Reading a nanobody interface on a GtrA/DPMS transmembrane domain

The surface this nanobody covers is mostly helical, with a few loop residues, and mixes aromatic and aliphatic side chains with polar and charged ones. It belongs to a GtrA/DPMS transmembrane domain-containing protein from unclassified Thermoplasmatales. All structures here are modeled, so read every binding effect as a prediction rather than a measurement.

Target sequence: MISHRLRDRMVELIRKNLFRSIKYSLSGYLGFFVLEIVTYLGLRLLGYSRIVEIDAVAFFTGVSLEFLVNEYWTTRNEGFHESSLRGIFIRLGKFQVLNLLGNIIAISIQLSLLHFFGIYPLLGNIIGSAIAFPFNYIIQMKSVWKINVVN

Starting nanobody: DVQLVESGGGLVNPGGSLRLSCAASGRTISNYNMGWFRQAPGKEREFVVAIFNHFFGDDAVSLEGRFTISRDNAKNTVYLQINSLRPEDTAVYYCASSGGRGGGGIRPLGAFAYWGQGTLVTVSS

The two are predicted to dock like this:
Amino acid sequence: MISHRLRDRMVELIRKNLFRSIKYSLSGYLGFFVLEIVTYLGLRLLGYSRIVEIDAVAFFTGVSLEFLVNEYWTTRNEGFHESSLRGIFIRLGKFQVLNLLGNIIAISIQLSLLHFFGIYPLLGNIIGSAIAFPFNYIIQMKSVWKINVVN
Amino acid sequence: DVQLVESGGGLVNPGGSLRLSCAASGRTISNYNMGWFRQAPGKEREFVVAIFNHFFGDDAVSLEGRFTISRDNAKNTVYLQINSLRPEDTAVYYCASSGGRGGGGIRPLGAFAYWGQGTLVTVSS
């Protein structure tokens, strides 16, 4: 067996996953920043009476931007990228739904830690996000762009 | 264990002013969205004023300019100043706190999880 070829393949796989996960994380941070700006502007322009609509628009806008960054940057040279309008909207829809479910799970973990164990909310948010992030990353890469990160 | 205790309610004349207090225990109020709501008899609970924590700083949002919110972090107390009181301001006023920290994470800004028992404000007609 040529160990040089196996070692080079292992290094390449590790390097691709590391860079992809960094790009994925940065896109999430950008999406969060946009979400905060949309929420701030919504409260200034529309007031609290529209808070449900403001939160919904902020989430949709932030996650849509996050999707676009991942579509055209994080996964640019790998995975499934059907260029039709239908294909893009299907991937966007998957990304939106998976992000919403991930947020619901993370919030549920945080509230359970606070309610049953009295854990300080910042620590609970960190714990919930740390648990949710690997599964969200793995699930989204596979479901949205057909990239298997576990192999 | 989070507790919010309102005080300062009472009977006031139209055009007067009143300051309500909300003493908090079980958390440090500077780290959370804090707000005031009111409920008049037969009506739904209505937003009055809140401080929202954002990534880039805190922002106060009010129903009207007559309502002002402030914090005293040393006393762990939030205040509602009501100016130019009107008979339609008659309601039970509730202090509220968000379930998670403001200024980040996954939580919608409109999620207030902890509530006080309320203090009655009556404006004579």

Residues are numbered sequentially along each chain, not by an antibody scheme. Each step mutates the template, meaning the best design so far. Residues belong to the nanobody unless marked as the target's.

Step 1. Problem: Is the F56Y/I106Q variant a stronger binder? Solution: No, it is predicted to be weaker. In the template, F56 in CDR2 rests against target E36 and Y40, and I106 in CDR3 against target N103. The variant has no reliable placement. Both mutations add polarity, which may suit these contacts poorly, but their effects cannot be separated.

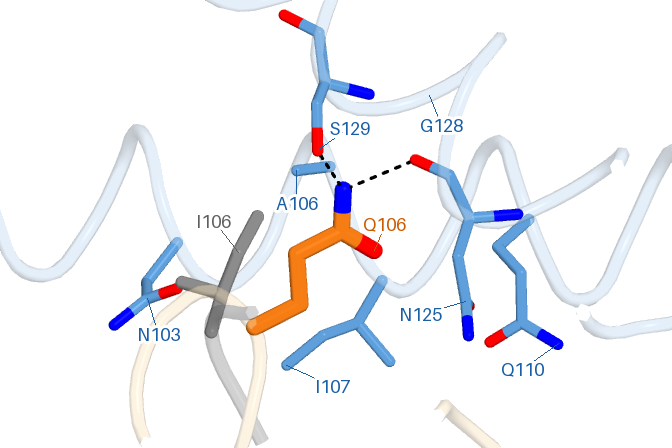
I106Q near target N103, A106 and I107, with the old side chain gray, the new one orange and target residues blue. These views use one predicted model apiece and draw its polar contacts as dashes; only those that persist from model to model count as bonds in the text.

Step 2. Problem: Does F55G sort as stronger, weaker or unchanged? Solution: Much weaker, by prediction. The ring of F55 in CDR2 lies against target F32, F33 and E36, and its backbone hydrogen-bonds to that glutamate. With glycine, the model finds no convincing complex. Removing the ring probably costs an aromatic anchor and loosens the loop.

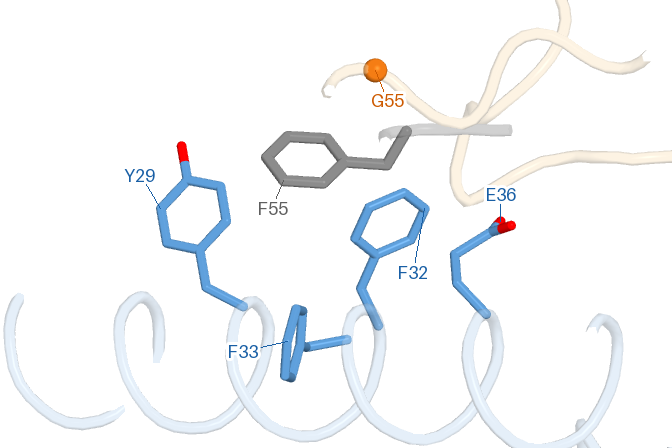
F55G beside target F32, F33 and E36.

Step 3. Problem: Does R101L/G104S gain affinity? Solution: No, modeled affinity falls. In CDR3, R101 leans on target Y120 and hydrogen-bonds to it, while G104 only grazes target F32. The variant's position is uncertain. Leucine cannot make arginine's side-chain hydrogen bond, a plausible cost, though the serine may also contribute.

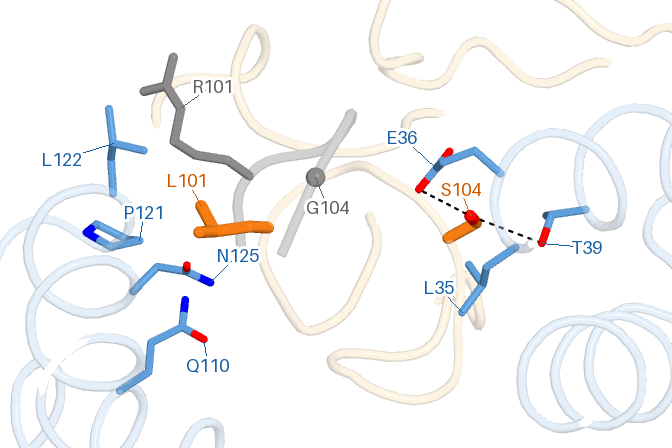
R101L and G104S with target E36, Q110, P121 and N125.

Step 4. Problem: Is F55L/R101L beneficial, detrimental or neutral? Solution: Detrimental in the model, which cannot dock it with confidence. Leucine keeps position 55 hydrophobic but offers no ring to target F32 and F33, and position 101 again loses its means of bonding to target Y120. The drop is milder than for F55G, hinting that some bulk at 55 is better than none.

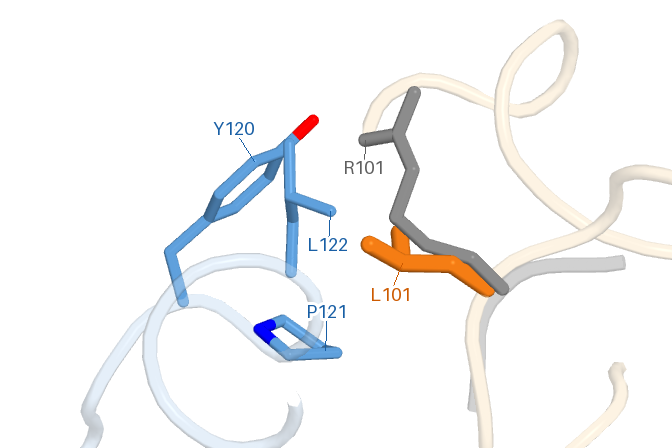
R101L near target Y120, P121 and L122, with the variant laid onto the earlier design's pose.

Step 5. Problem: Does R101G/G104A improve on the template? Solution: No, it is a predicted setback. Glycine removes the side chain that reaches target Y120, alanine adds a methyl at 104, and no dependable pose emerges. Every variant lacking R101 has fared worse, which suggests the arginine matters, although each carries a second mutation.

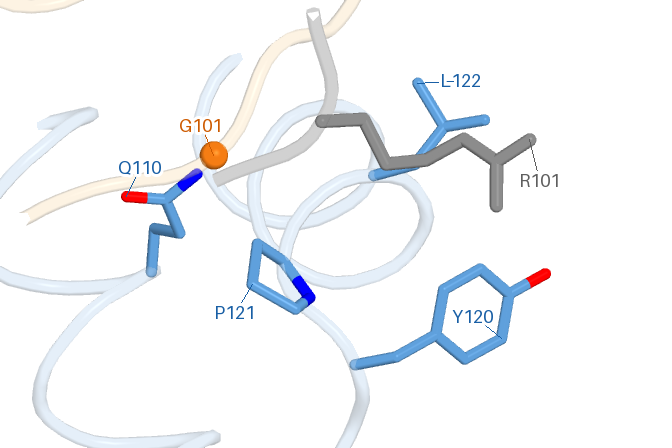
R101G near target Q110, Y120 and P121.

Step 6. Problem: Would R27F lose grip on the target? Solution: No, its grip is expected to tighten. R27 in CDR1 only brushes target L114 and P121, whereas F27 settles against target Y120. An aromatic ring plausibly suits this largely nonpolar patch better than a charge. The pose also shifts: Y32 hydrogen-bonds to the backbone of target L122, and I106 meets target L35 while trading its packing on target N103 for a backbone hydrogen bond. R27F enters the template.

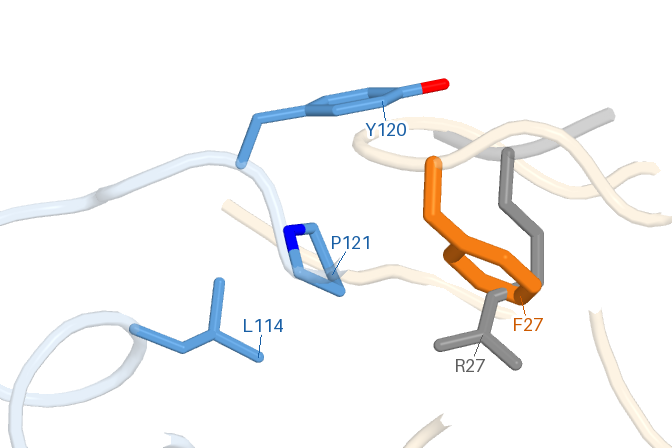
R27F beside target L114, Y120 and P121.

Step 7. Problem: Is the G99P/G104I variant a stronger binder? Solution: No, it is predicted to bind about as well. These CDR3 glycines make backbone hydrogen bonds, G99 to target Q110 and G104 to target S129. Their replacements merely skim target Q110 and N125. As the pose shifts, G102 gains a backbone bond to target N125 and Y32 loses its bond to target L122. The rearrangement may offset the losses, and the template stays.

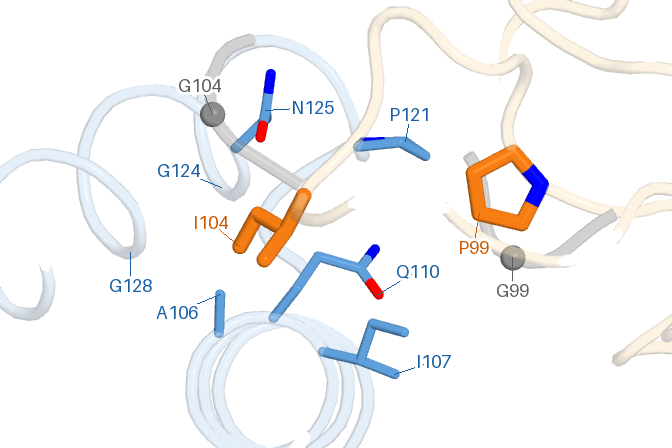
G99P and G104I near target Q110 and N125, with the old binder laid onto the new pose.

Step 8. Problem: Does Y32F/D59K sort as stronger, weaker or unchanged? Solution: Far weaker in the model, with no trustworthy pose. Y32 in CDR1 sits against target P121, and phenylalanine lacks the hydroxyl for its bond to target L122. D59 in CDR2 touches target Y40 and forms a salt bridge with target R44. Lysine would turn that attraction into repulsion, a likely cause that this pair does not isolate.

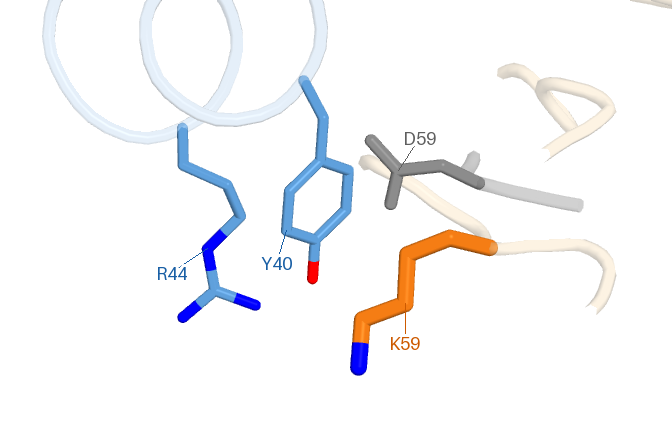
D59K beside target Y40 and R44.

Step 9. Problem: Does G105E/F112W gain affinity? Solution: Yes, computed affinity improves. In CDR3, G105 hardly reaches target N103, A106 and S129, but E105 hydrogen-bonds to that serine. F112 rests against target Y48, while W112 hydrogen-bonds to it. Each new side chain supplies a partner for a target hydroxyl, so either or both may help. Both join the template.

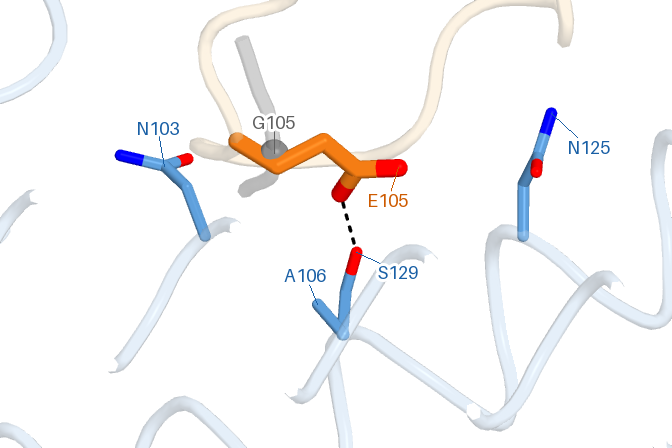
G105E among target N103, A106, N125 and S129.

Step 10. Problem: Is P108K beneficial, detrimental or neutral? Solution: Strongly detrimental, by prediction. P108 in CDR3 nestles against target D55. Lysine might seem a natural partner for aspartate, yet the variant cannot be placed reliably. Proline's compact ring may hold the loop in a shape that a long, flexible side chain cannot maintain.

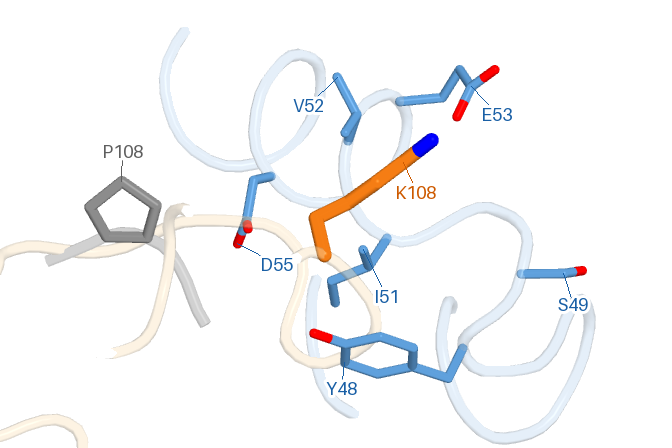
P108K near target I51 and D55, with the variant laid onto the earlier design's pose.

Step 11. Problem: Does G102Y/L109P improve on the template? Solution: No, it is a large predicted setback. Y102 presses against target L122, N125 and I126, where glycine made little contact. P109 keeps leucine's contact with target T39 and touches target L35 and D55, but has no amide hydrogen for the backbone bond to that aspartate. A salt bridge that R101 by now makes with target E36 also disappears. The added packing apparently cannot repay these polar losses.

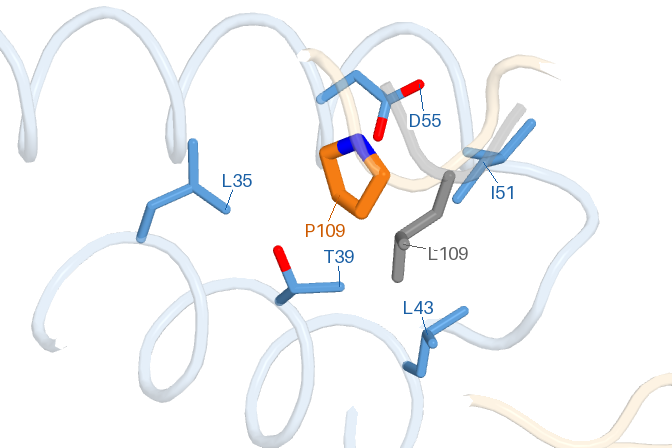
L109P among target L35, T39 and D55.

Step 12. Problem: Would I106W/L109Y lose grip on the target? Solution: No, the modeled grip tightens. W106 keeps isoleucine's contacts with target L35 and F59 and its backbone bond to target N103, and extends to target D55. Y109 preserves leucine's contact with target T39 and backbone bond to target D55, adding a hydrogen bond to target E36. Framework V61 loses touch with target L43. The larger rings seem to add contacts while sparing the backbone bonds, and the pair enters the template together.

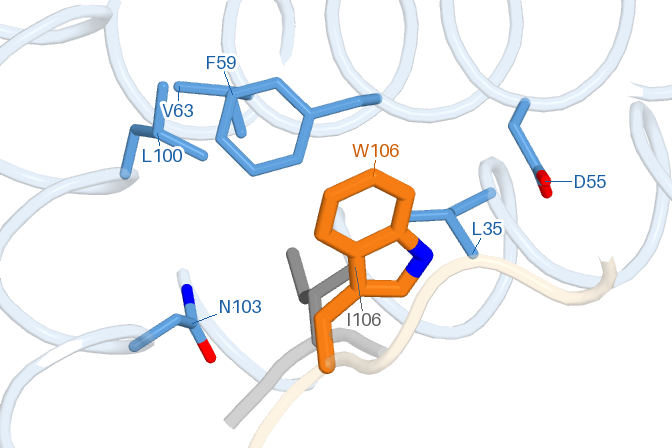
I106W among target L35, D55, F59 and N103.

Step 13. Problem: Is the P108R/Y109K variant a stronger binder? Solution: No, it is predicted to be much weaker. The proline against target D55 goes, as does the tyrosine that touches target T39 and bonds to target E36, and the model settles on no clear pose. As in step 10, nearby acidic residues do not seem enough to make positive charge welcome here.

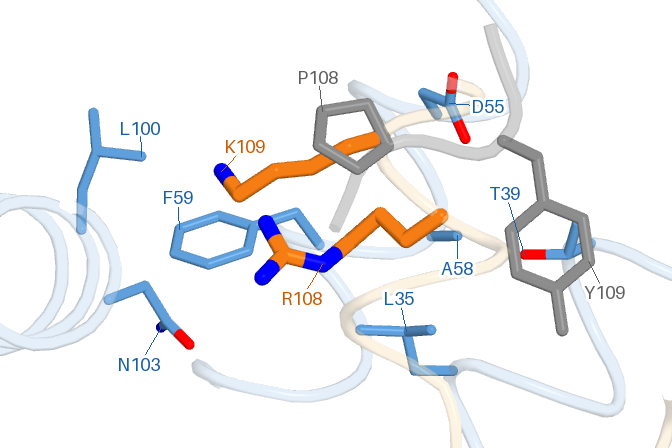
P108R and Y109K near target L35, T39 and D55, with the variant laid onto the earlier design's pose.

Step 14. Problem: Does P108L sort as stronger, weaker or unchanged? Solution: Weaker, in the prediction. Leucine still touches target D55, and residues 106, 107 and 109 gain some packing. However, R101 loses target F32 and its salt bridge to target E36, and E105 loses its bond to target S129. These changes along the loop support the idea that proline organizes CDR3.

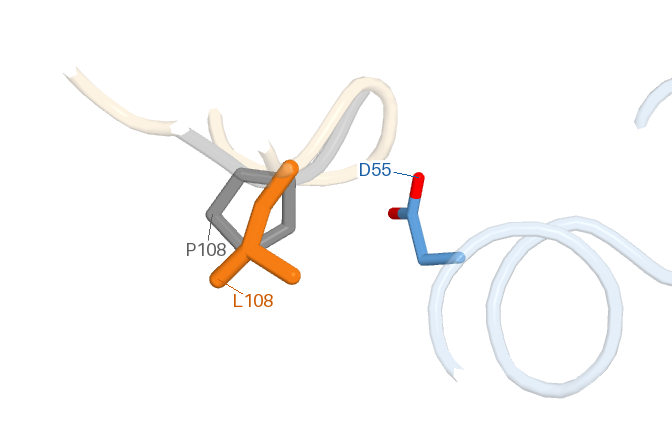
P108L beside target D55.

Step 15. Problem: Does W106P gain affinity? Solution: No, expected affinity drops. Proline still meets target L35 and F59, but gives up the contact with target D55 and the backbone bond to target N103. Y109 gains packing against target E36, while E105 slips away from target N125. Proline's small size and constrained backbone probably both count against it here.

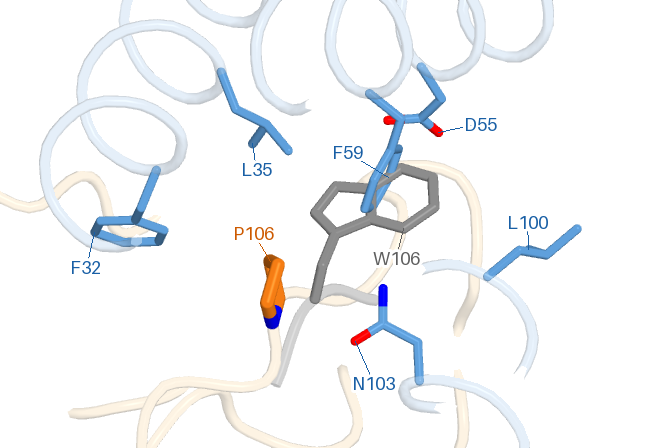
W106P among target L35, D55, F59 and N103.

Step 16. Problem: Is G102P/R107K beneficial, detrimental or neutral? Solution: Detrimental, as modeled. R107 lies along target I107 and hydrogen-bonds to target Q110 and N125, whereas lysine makes only glancing contact. Position 102 touches the target lightly both before and after. G99 loses a backbone bond to target N125, and R101 loses target F32 and E36, despite new packing by V61 and E105. Lysine may be unable to replace arginine's branched donor group, or proline may distort the loop.

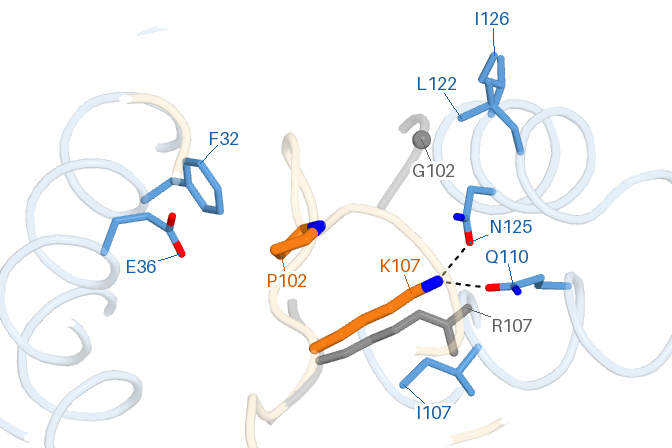
G102P and R107K with target F32, I107, Q110 and N125.

The best design is the template from step 12, carrying R27F, G105E, I106W, L109Y and F112W. It is predicted to bind far better than the start, with moderate confidence in its interface.

Final nanobody: DVQLVESGGGLVNPGGSLRLSCAASGFTISNYNMGWFRQAPGKEREFVVAIFNHFFGDDAVSLEGRFTISRDNAKNTVYLQINSLRPEDTAVYYCASSGGRGGGEWRPYGAWAYWGQGTLVTVSS

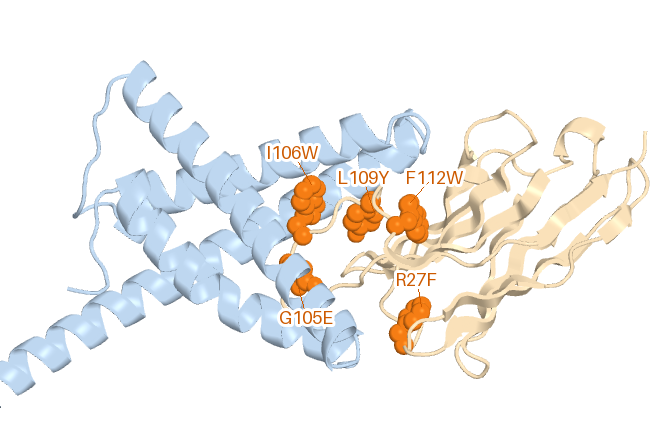
The final complex, with the target pale blue, the binder pale orange and side chains that differ from the start as orange spheres.

What does this target want? The predictions favor aromatic side chains on its nonpolar patches: F55 against target F32 and F33, F27 near target Y120 and P121, and W106 against target L35 and F59. They also favor designs with matched polar partners: D59 for target R44, R101 and Y109 for target E36, E105 for target S129, R107 for target Q110 and N125, and W112 for target Y48. Many of these preferences rest on paired mutations, so individual credit is uncertain.

Within CDR3, the models favor proline at 108 and backbone hydrogen bonds at 106 and 109. They disfavor stripping the ring from 55, placing positive charge at 59 or 108, putting proline at 106 or 109, and gaining packing at the expense of the loop's hydrogen bonds and salt bridge.